# Designing a minibinder for an Actinomycetes carrier domain-containing protein

The target was a carrier domain-containing protein from Actinomycetes.

Target sequence, possibly a single domain: MSSETGTPAVDGAETATEKTVAEVWVEVLKKDTFSTSDDFFAVGGNSMLATLATYKLREKFDKELPLMMVFENPTVTELAKAIDEFVAGDE

Starting binder: MSPEERRKIEKKLAIARTVHSDLTSELEEMIKNGSDDNLTKRILSRYIKYLKALIKELERMLAQ

The two are predicted to dock like this:
Amino acid sequence: MSSETGTPAVDGAETATEKTVAEVWVEVLKKDTFSTSDDFFAVGGNSMLATLATYKLREKFDKELPLMMVFENPTVTELAKAIDEFVAGDE
Amino acid sequence: MSPEERRKIEKKLAIARTVHSDLTSELEEMIKNGSDDNLTKRILSRYIKYLKALIKELERMLAQ
Repeated sequence: MSSETGTPAVDGAETATEKTVAEVWVEVLKKDTFSTSDDFFAVGGNSMLATLATYKLREKFDKELPLMMVFENPTVTELAKAIDEFVAGDE
Repeated sequence: MSPEERRKIEKKLAIARTVHSDLTSELEEMIKNGSDDNLTKRILSRYIKYLKALIKELERMLAQ
């Protein structure tokens, strides 16, 4: 999922989970100008947007992902890893 | 409880308190401004309730 005008915000997304997280962030932040190592809150996120992102991620993964997960894992890479661990551990 | 476990709980509590305050303020502003985004208001209300319970639980754990 690359673009011709420069690397999209999902630059470096390597797993399906990372791509999904990055897509949700684009949708919530209304921009793709971030990398997988950028902090959600440093690139324009806030508590409200993180809450909406959690809601969307819960729907995408069909799992009750904790709200605090985004706040404790604020990059695409960290959040994707946390989601994978949660889904694998079933709680 | 180990000192490392206590630090993790304290960090989580600080974050939960901040998020609770932020979401509460956002919901109050949406209500004040007459927002018609009822789905978002419902989402915020549910997570504010969740955060209040989480804060109480974390406070209880630190008091042990």

Every structure and outcome here was computed, so statements about binding describe the quality of a predicted interface and have not been tested by experiment.

## Contacts around the target's S47, Y55 and M68

The first step combined D22Y and L39S. D22, on the binder's first helix, lay against the target's S47 and hydrogen-bonded to it, while L39, on the second helix, only grazed the target's Y55. Predicted affinity was far lower, so the starting design remained the reference, meaning the best design so far. The variant had no reliable placement on the target. Replacing a small hydrogen-bonding group with a bulky ring is a plausible cause, although L39S may have contributed.

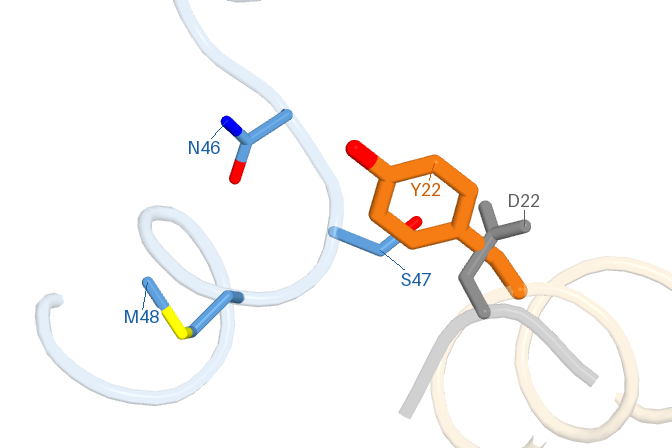
D22Y beside target N46, S47 and M48, with the old side chain in gray, the new one in orange and target residues in blue. Each close-up shows one of several predicted models, with close polar atoms joined by dashes; a bond that most other predictions lack is treated as absent in the text.

Next, K12M replaced a first-helix lysine that rested on the target's M68 and E72. It came out behind in the prediction. Methionine made only glancing contact with those residues, and it lacks the positive charge that probably suits a position beside a glutamate.

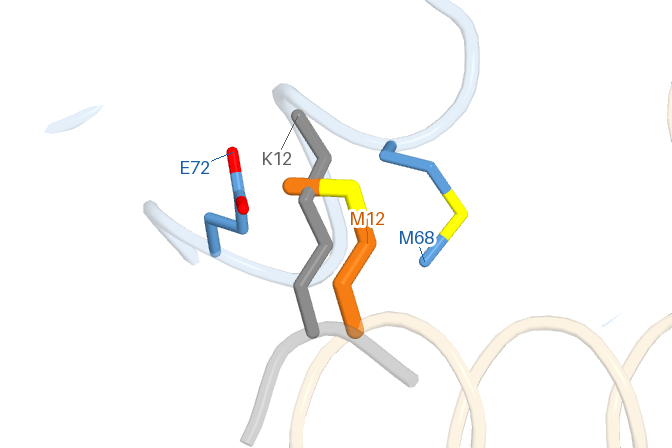
K12M with target M68 and E72.

D22E lengthened the binder's acid at target S47, while I43L, in the same step, reshaped a second-helix side chain that touched target Y55. The predicted effect was negative. Both new residues kept their partners, and the hydrogen bond survived, so the contacts do not explain the decline.

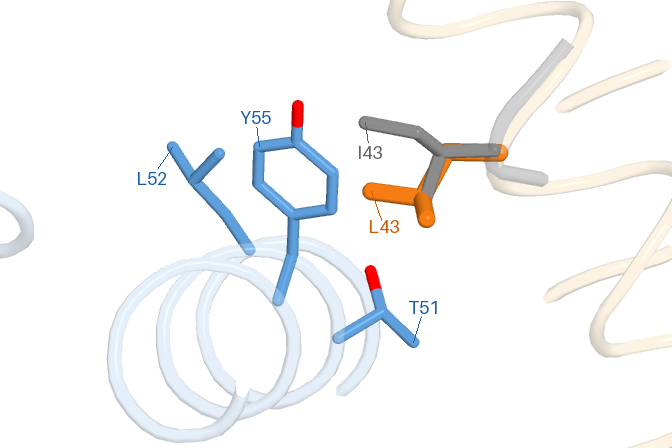
I43L near target T51, L52 and Y55.

K12R, at the contact with target M68 and E72, was paired with L23F, which changed a first-helix leucine seated against target S47 and T51. The pair was predicted to impair binding severely. No dependable bound arrangement emerged. Since arginine preserves the charge, crowding by the rigid phenylalanine ring seems the likelier cause.

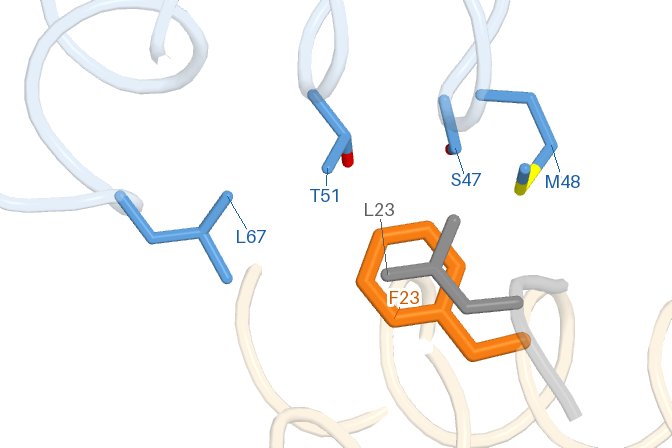
L23F among target S47, M48, T51 and L67.

E26A trimmed a first-helix glutamate that leaned on the target's M48. Predicted affinity was about the same, and the reference was kept. Alanine still reached M48, suggesting that this contact did not need the acid. Elsewhere, the binder's K12 stopped packing against target E72, at no evident cost.

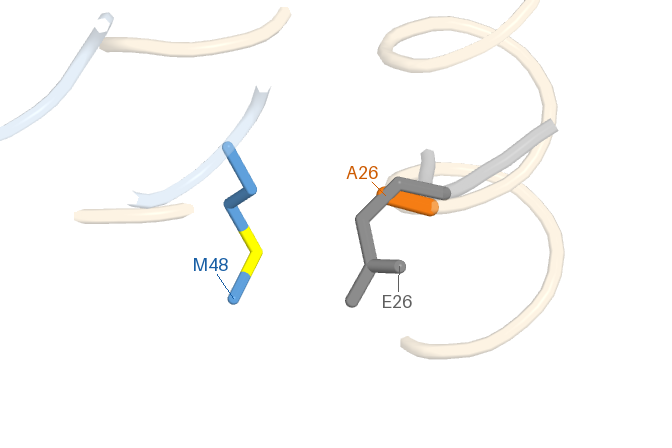
E26A next to target M48.

L23E put an acid in place of the leucine that met the target's S47 and T51. This design fell far behind in the prediction and could not be positioned with confidence. A likely reason is that a carboxylate must shed water to enter a spot suited to leucine, which is costly without good polar partners.

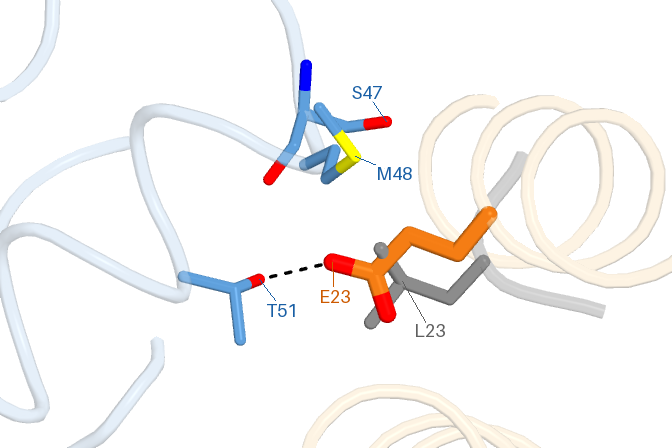
L23E facing target S47, M48 and T51.

K12Y exchanged the lysine lying across target M68 and E72 for an aromatic residue. The substitution was expected to hurt badly. There was no trustworthy complex to inspect, but tyrosine gives up both the charge and the flexibility of lysine, which may be why it fared worse than methionine.

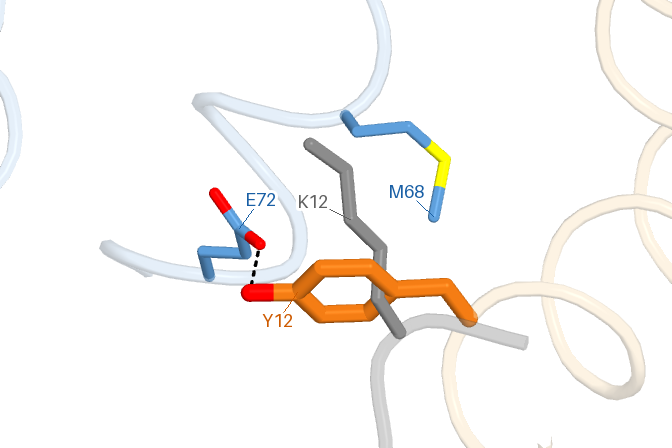
K12Y alongside target M68 and E72.

On the second helix, I43W enlarged the side chain that touched the target's Y55. Predicted affinity dropped sharply, and the binder's placement became uncertain. The space that held isoleucine may simply have been too small for tryptophan's fused rings.

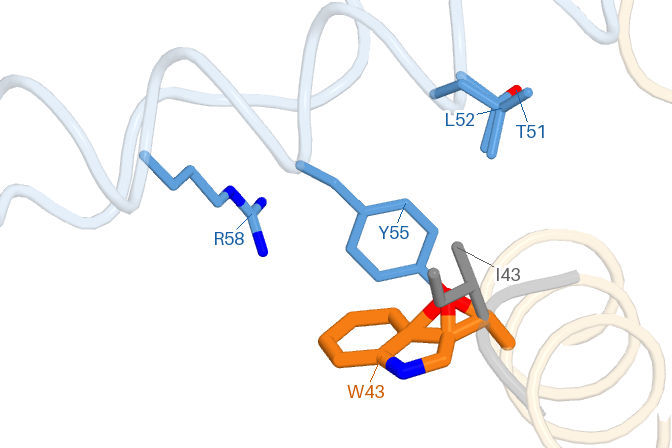
I43W with target T51, L52, Y55 and R58.

P3E altered a proline near the start of the binder's first helix that had no lasting contact with the target. The prediction was essentially unchanged, and the substitution was not kept. Glutamate also stayed clear of the target. Packing between binder K12 and target E72 again disappeared without an apparent penalty.

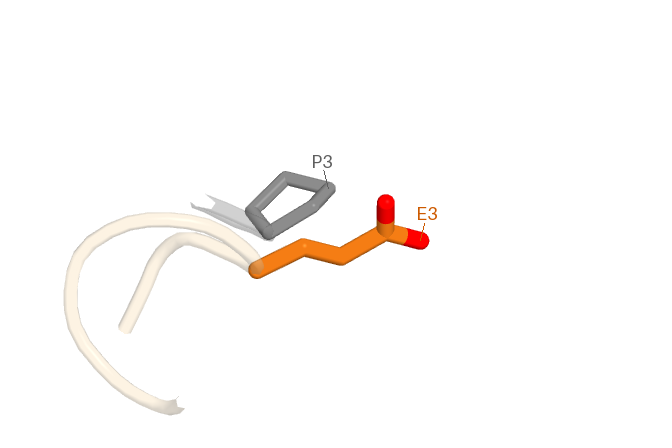
P3E, with no target residue close enough to draw.

## The patch at target T51, R58 and L67, and the periphery

Y47W changed a second-helix tyrosine that nestled against the target's T51, R58 and L67 and hydrogen-bonded to R58. It was predicted to impair binding. Tryptophan kept those neighbors and added target T54, but the hydrogen bond was lost, as was the packing of binder K12 on target E72. The larger ring may have fitted awkwardly despite its longer reach.

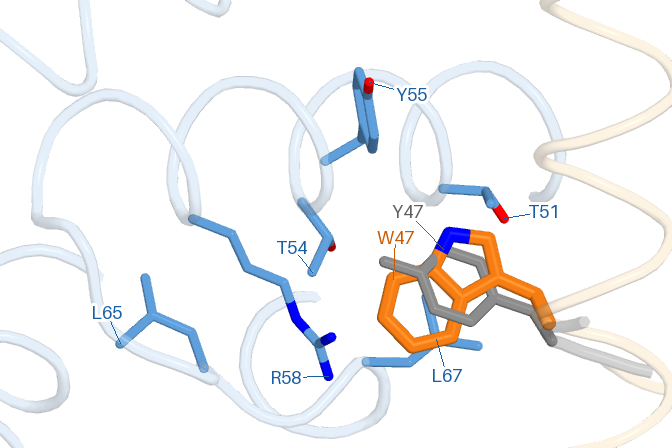
Y47W surrounded by target T51, T54, Y55, R58, L65 and L67.

Y47F removed only the hydroxyl from the same tyrosine, the group able to hydrogen-bond to target R58. Predicted affinity was far higher, and this design became the reference. Phenylalanine packed against the target's T51, T54, R58 and L67, just as tryptophan had, so the contacts alone do not separate them. Perhaps a compact, nonpolar ring settled into this patch better than either larger side chain, by enough to outweigh the missing hydrogen bond.

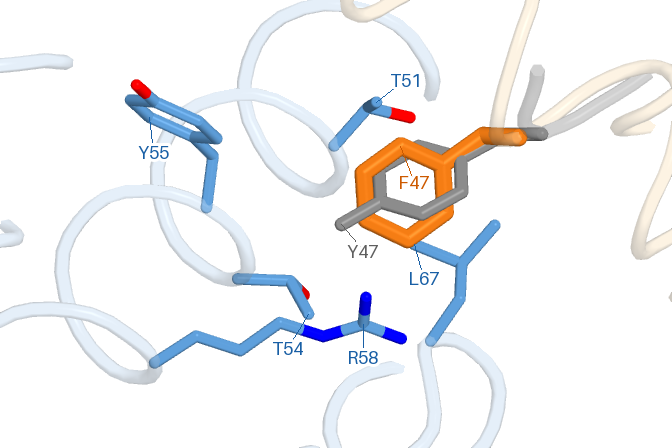
Y47F amid target T51, T54, Y55, R58 and L67.

With F47 carried forward, the next step combined K12R and E26D. In the reference, K12 touched target M68 and now formed a salt bridge with target E72, while E26 rested on target M48. The pair came out level in the prediction and was set aside. Arginine kept the salt bridge and packed against both M68 and E72, and aspartate still reached M48. This tolerance of arginine points to L23F as the trouble in the earlier pairing.

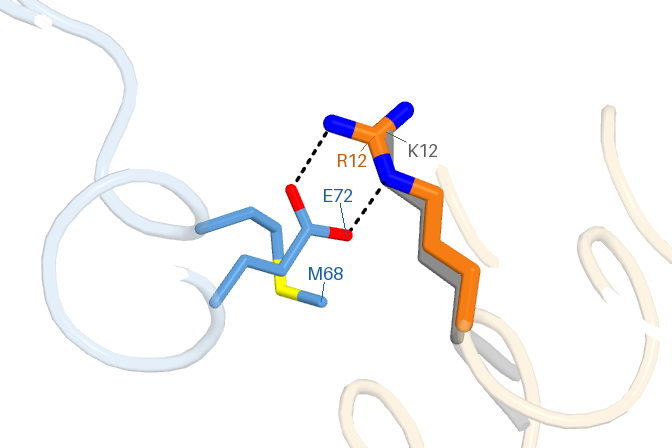
K12R opposite target M68 and E72.

E4K reversed a charge early in the binder's first helix, where the glutamate had no regular partner on the target. The predicted effect was neutral, leaving the reference in place. Lysine found no partner either, presumably because it was too far from the interface.

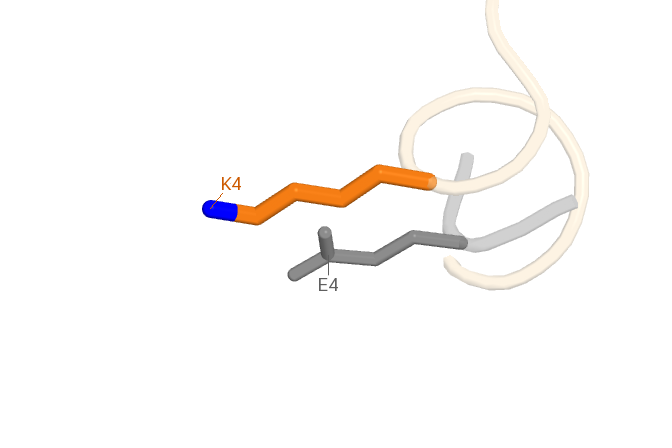
E4K, with no target residue near enough to be shown.

## Around the target's M48

L44E introduced a charge where a second-helix leucine pressed on the target's M48. The predicted effect was strongly negative, with no convincing bound structure. As at binder position 23, the likely problem was an acid forced into a largely nonpolar contact.

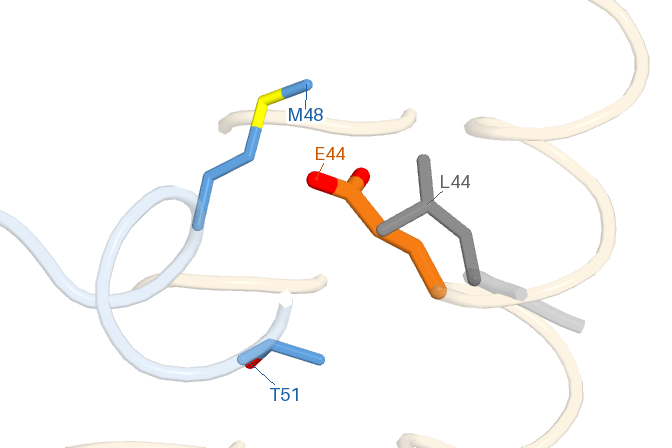
L44E close to target M48 and T51.

L23K and E26Q came together, changing the leucine against target S47 and T51 and the glutamate against target M48. Predicted affinity was much lower, and the way the variant would sit on the target was unresolved. Binder position 26 had already accepted alanine and aspartate, so suspicion falls on the lysine, though this step did not isolate it. Position 23 appeared to suit neither sign of charge.

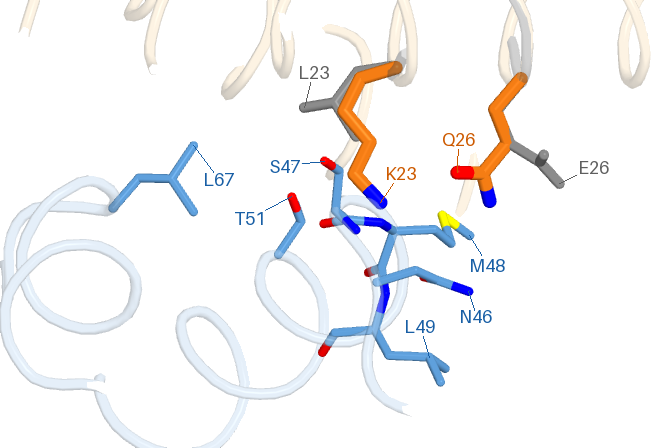
L23K and E26Q laid onto the earlier design's pose, with target N46, S47, M48, L49, T51 and L67.

L44F swapped the leucine on target M48 for an aromatic ring. It was predicted to improve binding and joined F47 in the reference. Phenylalanine held on to M48 and extended to the target's T51 and L52, while binder L23 lost contact with target S47. Broader hydrophobic coverage probably explains the gain, and it fits the poor result with glutamate here.

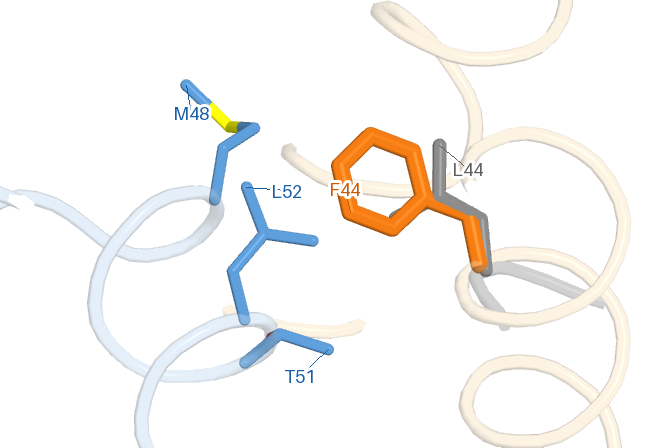
L44F against target M48, T51 and L52.

## Along the target's L67 and Y55

K12R was then combined with L51Y. The lysine touched target M68 and formed the salt bridge to E72, and L51, on the binder's second helix, lay against target L67. The design came out ahead in the prediction, and both substitutions entered the reference.

Arginine preserved the lysine's interactions, while tyrosine stayed against L67 and added a hydrogen bond to its backbone. Other binder residues shifted too: V19 reached target S47, L54 reached target L67, and F47 traded target R58 for Y55. Because the earlier K12R and E26D pair had been neutral, tyrosine is the likelier source of the gain, but it was never tried alone.

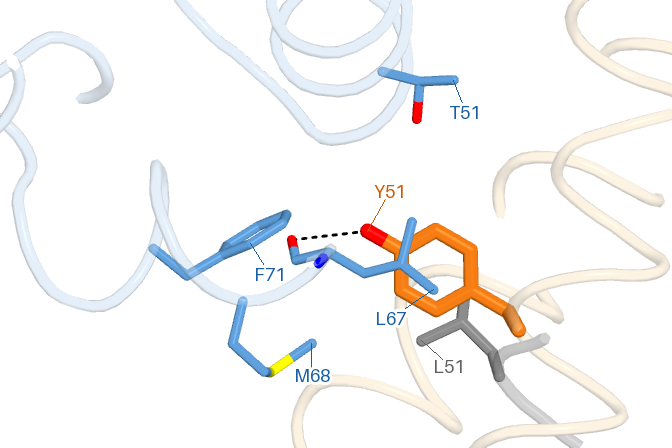
L51Y with target T51, L67, M68 and F71.

I43V and Y51M changed an isoleucine that by now touched target L52 and Y55, along with the tyrosine bonded to the backbone of target L67. Together they were expected to hurt, and neither was kept. Valine retained Y55 but lost L52, and methionine touched L67 without the hydrogen bond. The binder's Y50 and L54 also came away from L67, although its L39 gained target Y55 and its F47 regained target R58. Looser contact at either substituted site could account for the result.

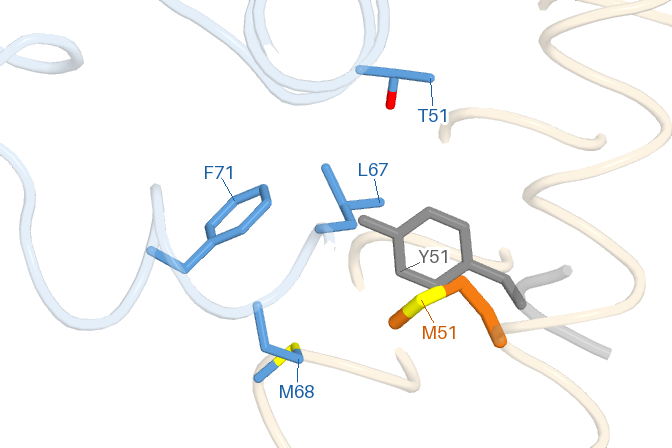
Y51M near target T51, L67, M68 and F71.

R46A shortened a second-helix arginine that only brushed the target's Y55. Predicted affinity hardly moved, so the reference stood. Alanine made no consistent contact with the target, which suggests that the long side chain had contributed little.

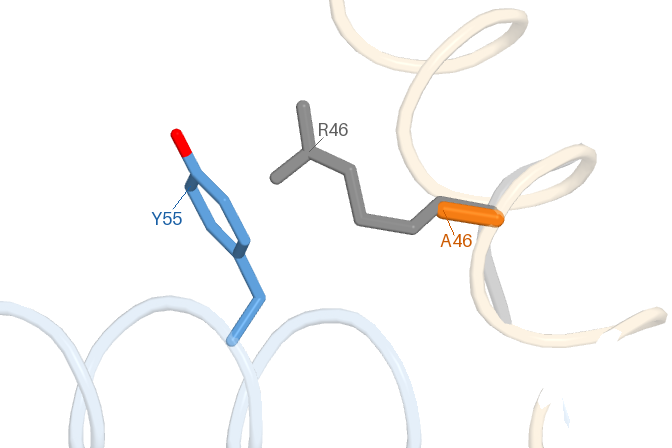
R46A beside target Y55.

## What this target wants from a binder

The best design carried K12R, L44F, Y47F and L51Y. It came out far ahead of the start in the prediction, with a confidently modelled interface.

Final binder: MSPEERRKIEKRLAIARTVHSDLTSELEEMIKNGSDDNLTKRIFSRFIKYYKALIKELERMLAQ

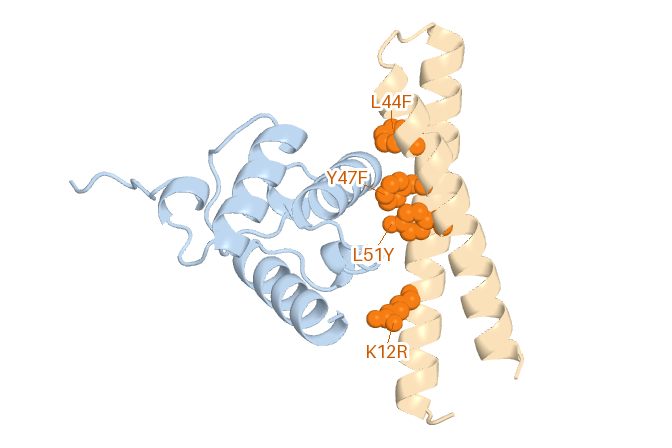
The whole final complex, with the target in pale blue, the binder in pale orange and side chains that differ from the start as orange spheres.

The predictions favor well-fitted aromatic rings along the binder's second helix. Phenylalanine at 47 gave the largest predicted gain and ended up against target T51, T54, Y55 and L67. Phenylalanine at 44, covering target M48, T51 and L52, also helped as a single substitution. Tyrosine at 51 offered both packing and a backbone hydrogen bond at target L67, though its support comes from paired substitutions. The binder's I43, Y50 and L54 completed this face.

On the first helix, the predictions favor lysine or arginine at 12, beside target M68 and E72, and leucine at 23, against target M48 and T51. Aspartate at 22, hydrogen-bonded to target S47, looks worth keeping, although it was only changed in pairs. The binder's I15 and V19 covered target F71 and were never varied. Binder positions 3, 4, 26 and 46 tolerated change with little predicted effect.

The predictions argue against charge at binder position 23 and probably a ring there too, an acid at 44, tryptophan at 43 or 47, and uncharged replacements at 12. Overall, they favor nonpolar side chains sized to the target's methionine- and leucine-rich surface, with polar groups placed to meet its S47, its E72 and the backbone of its L67.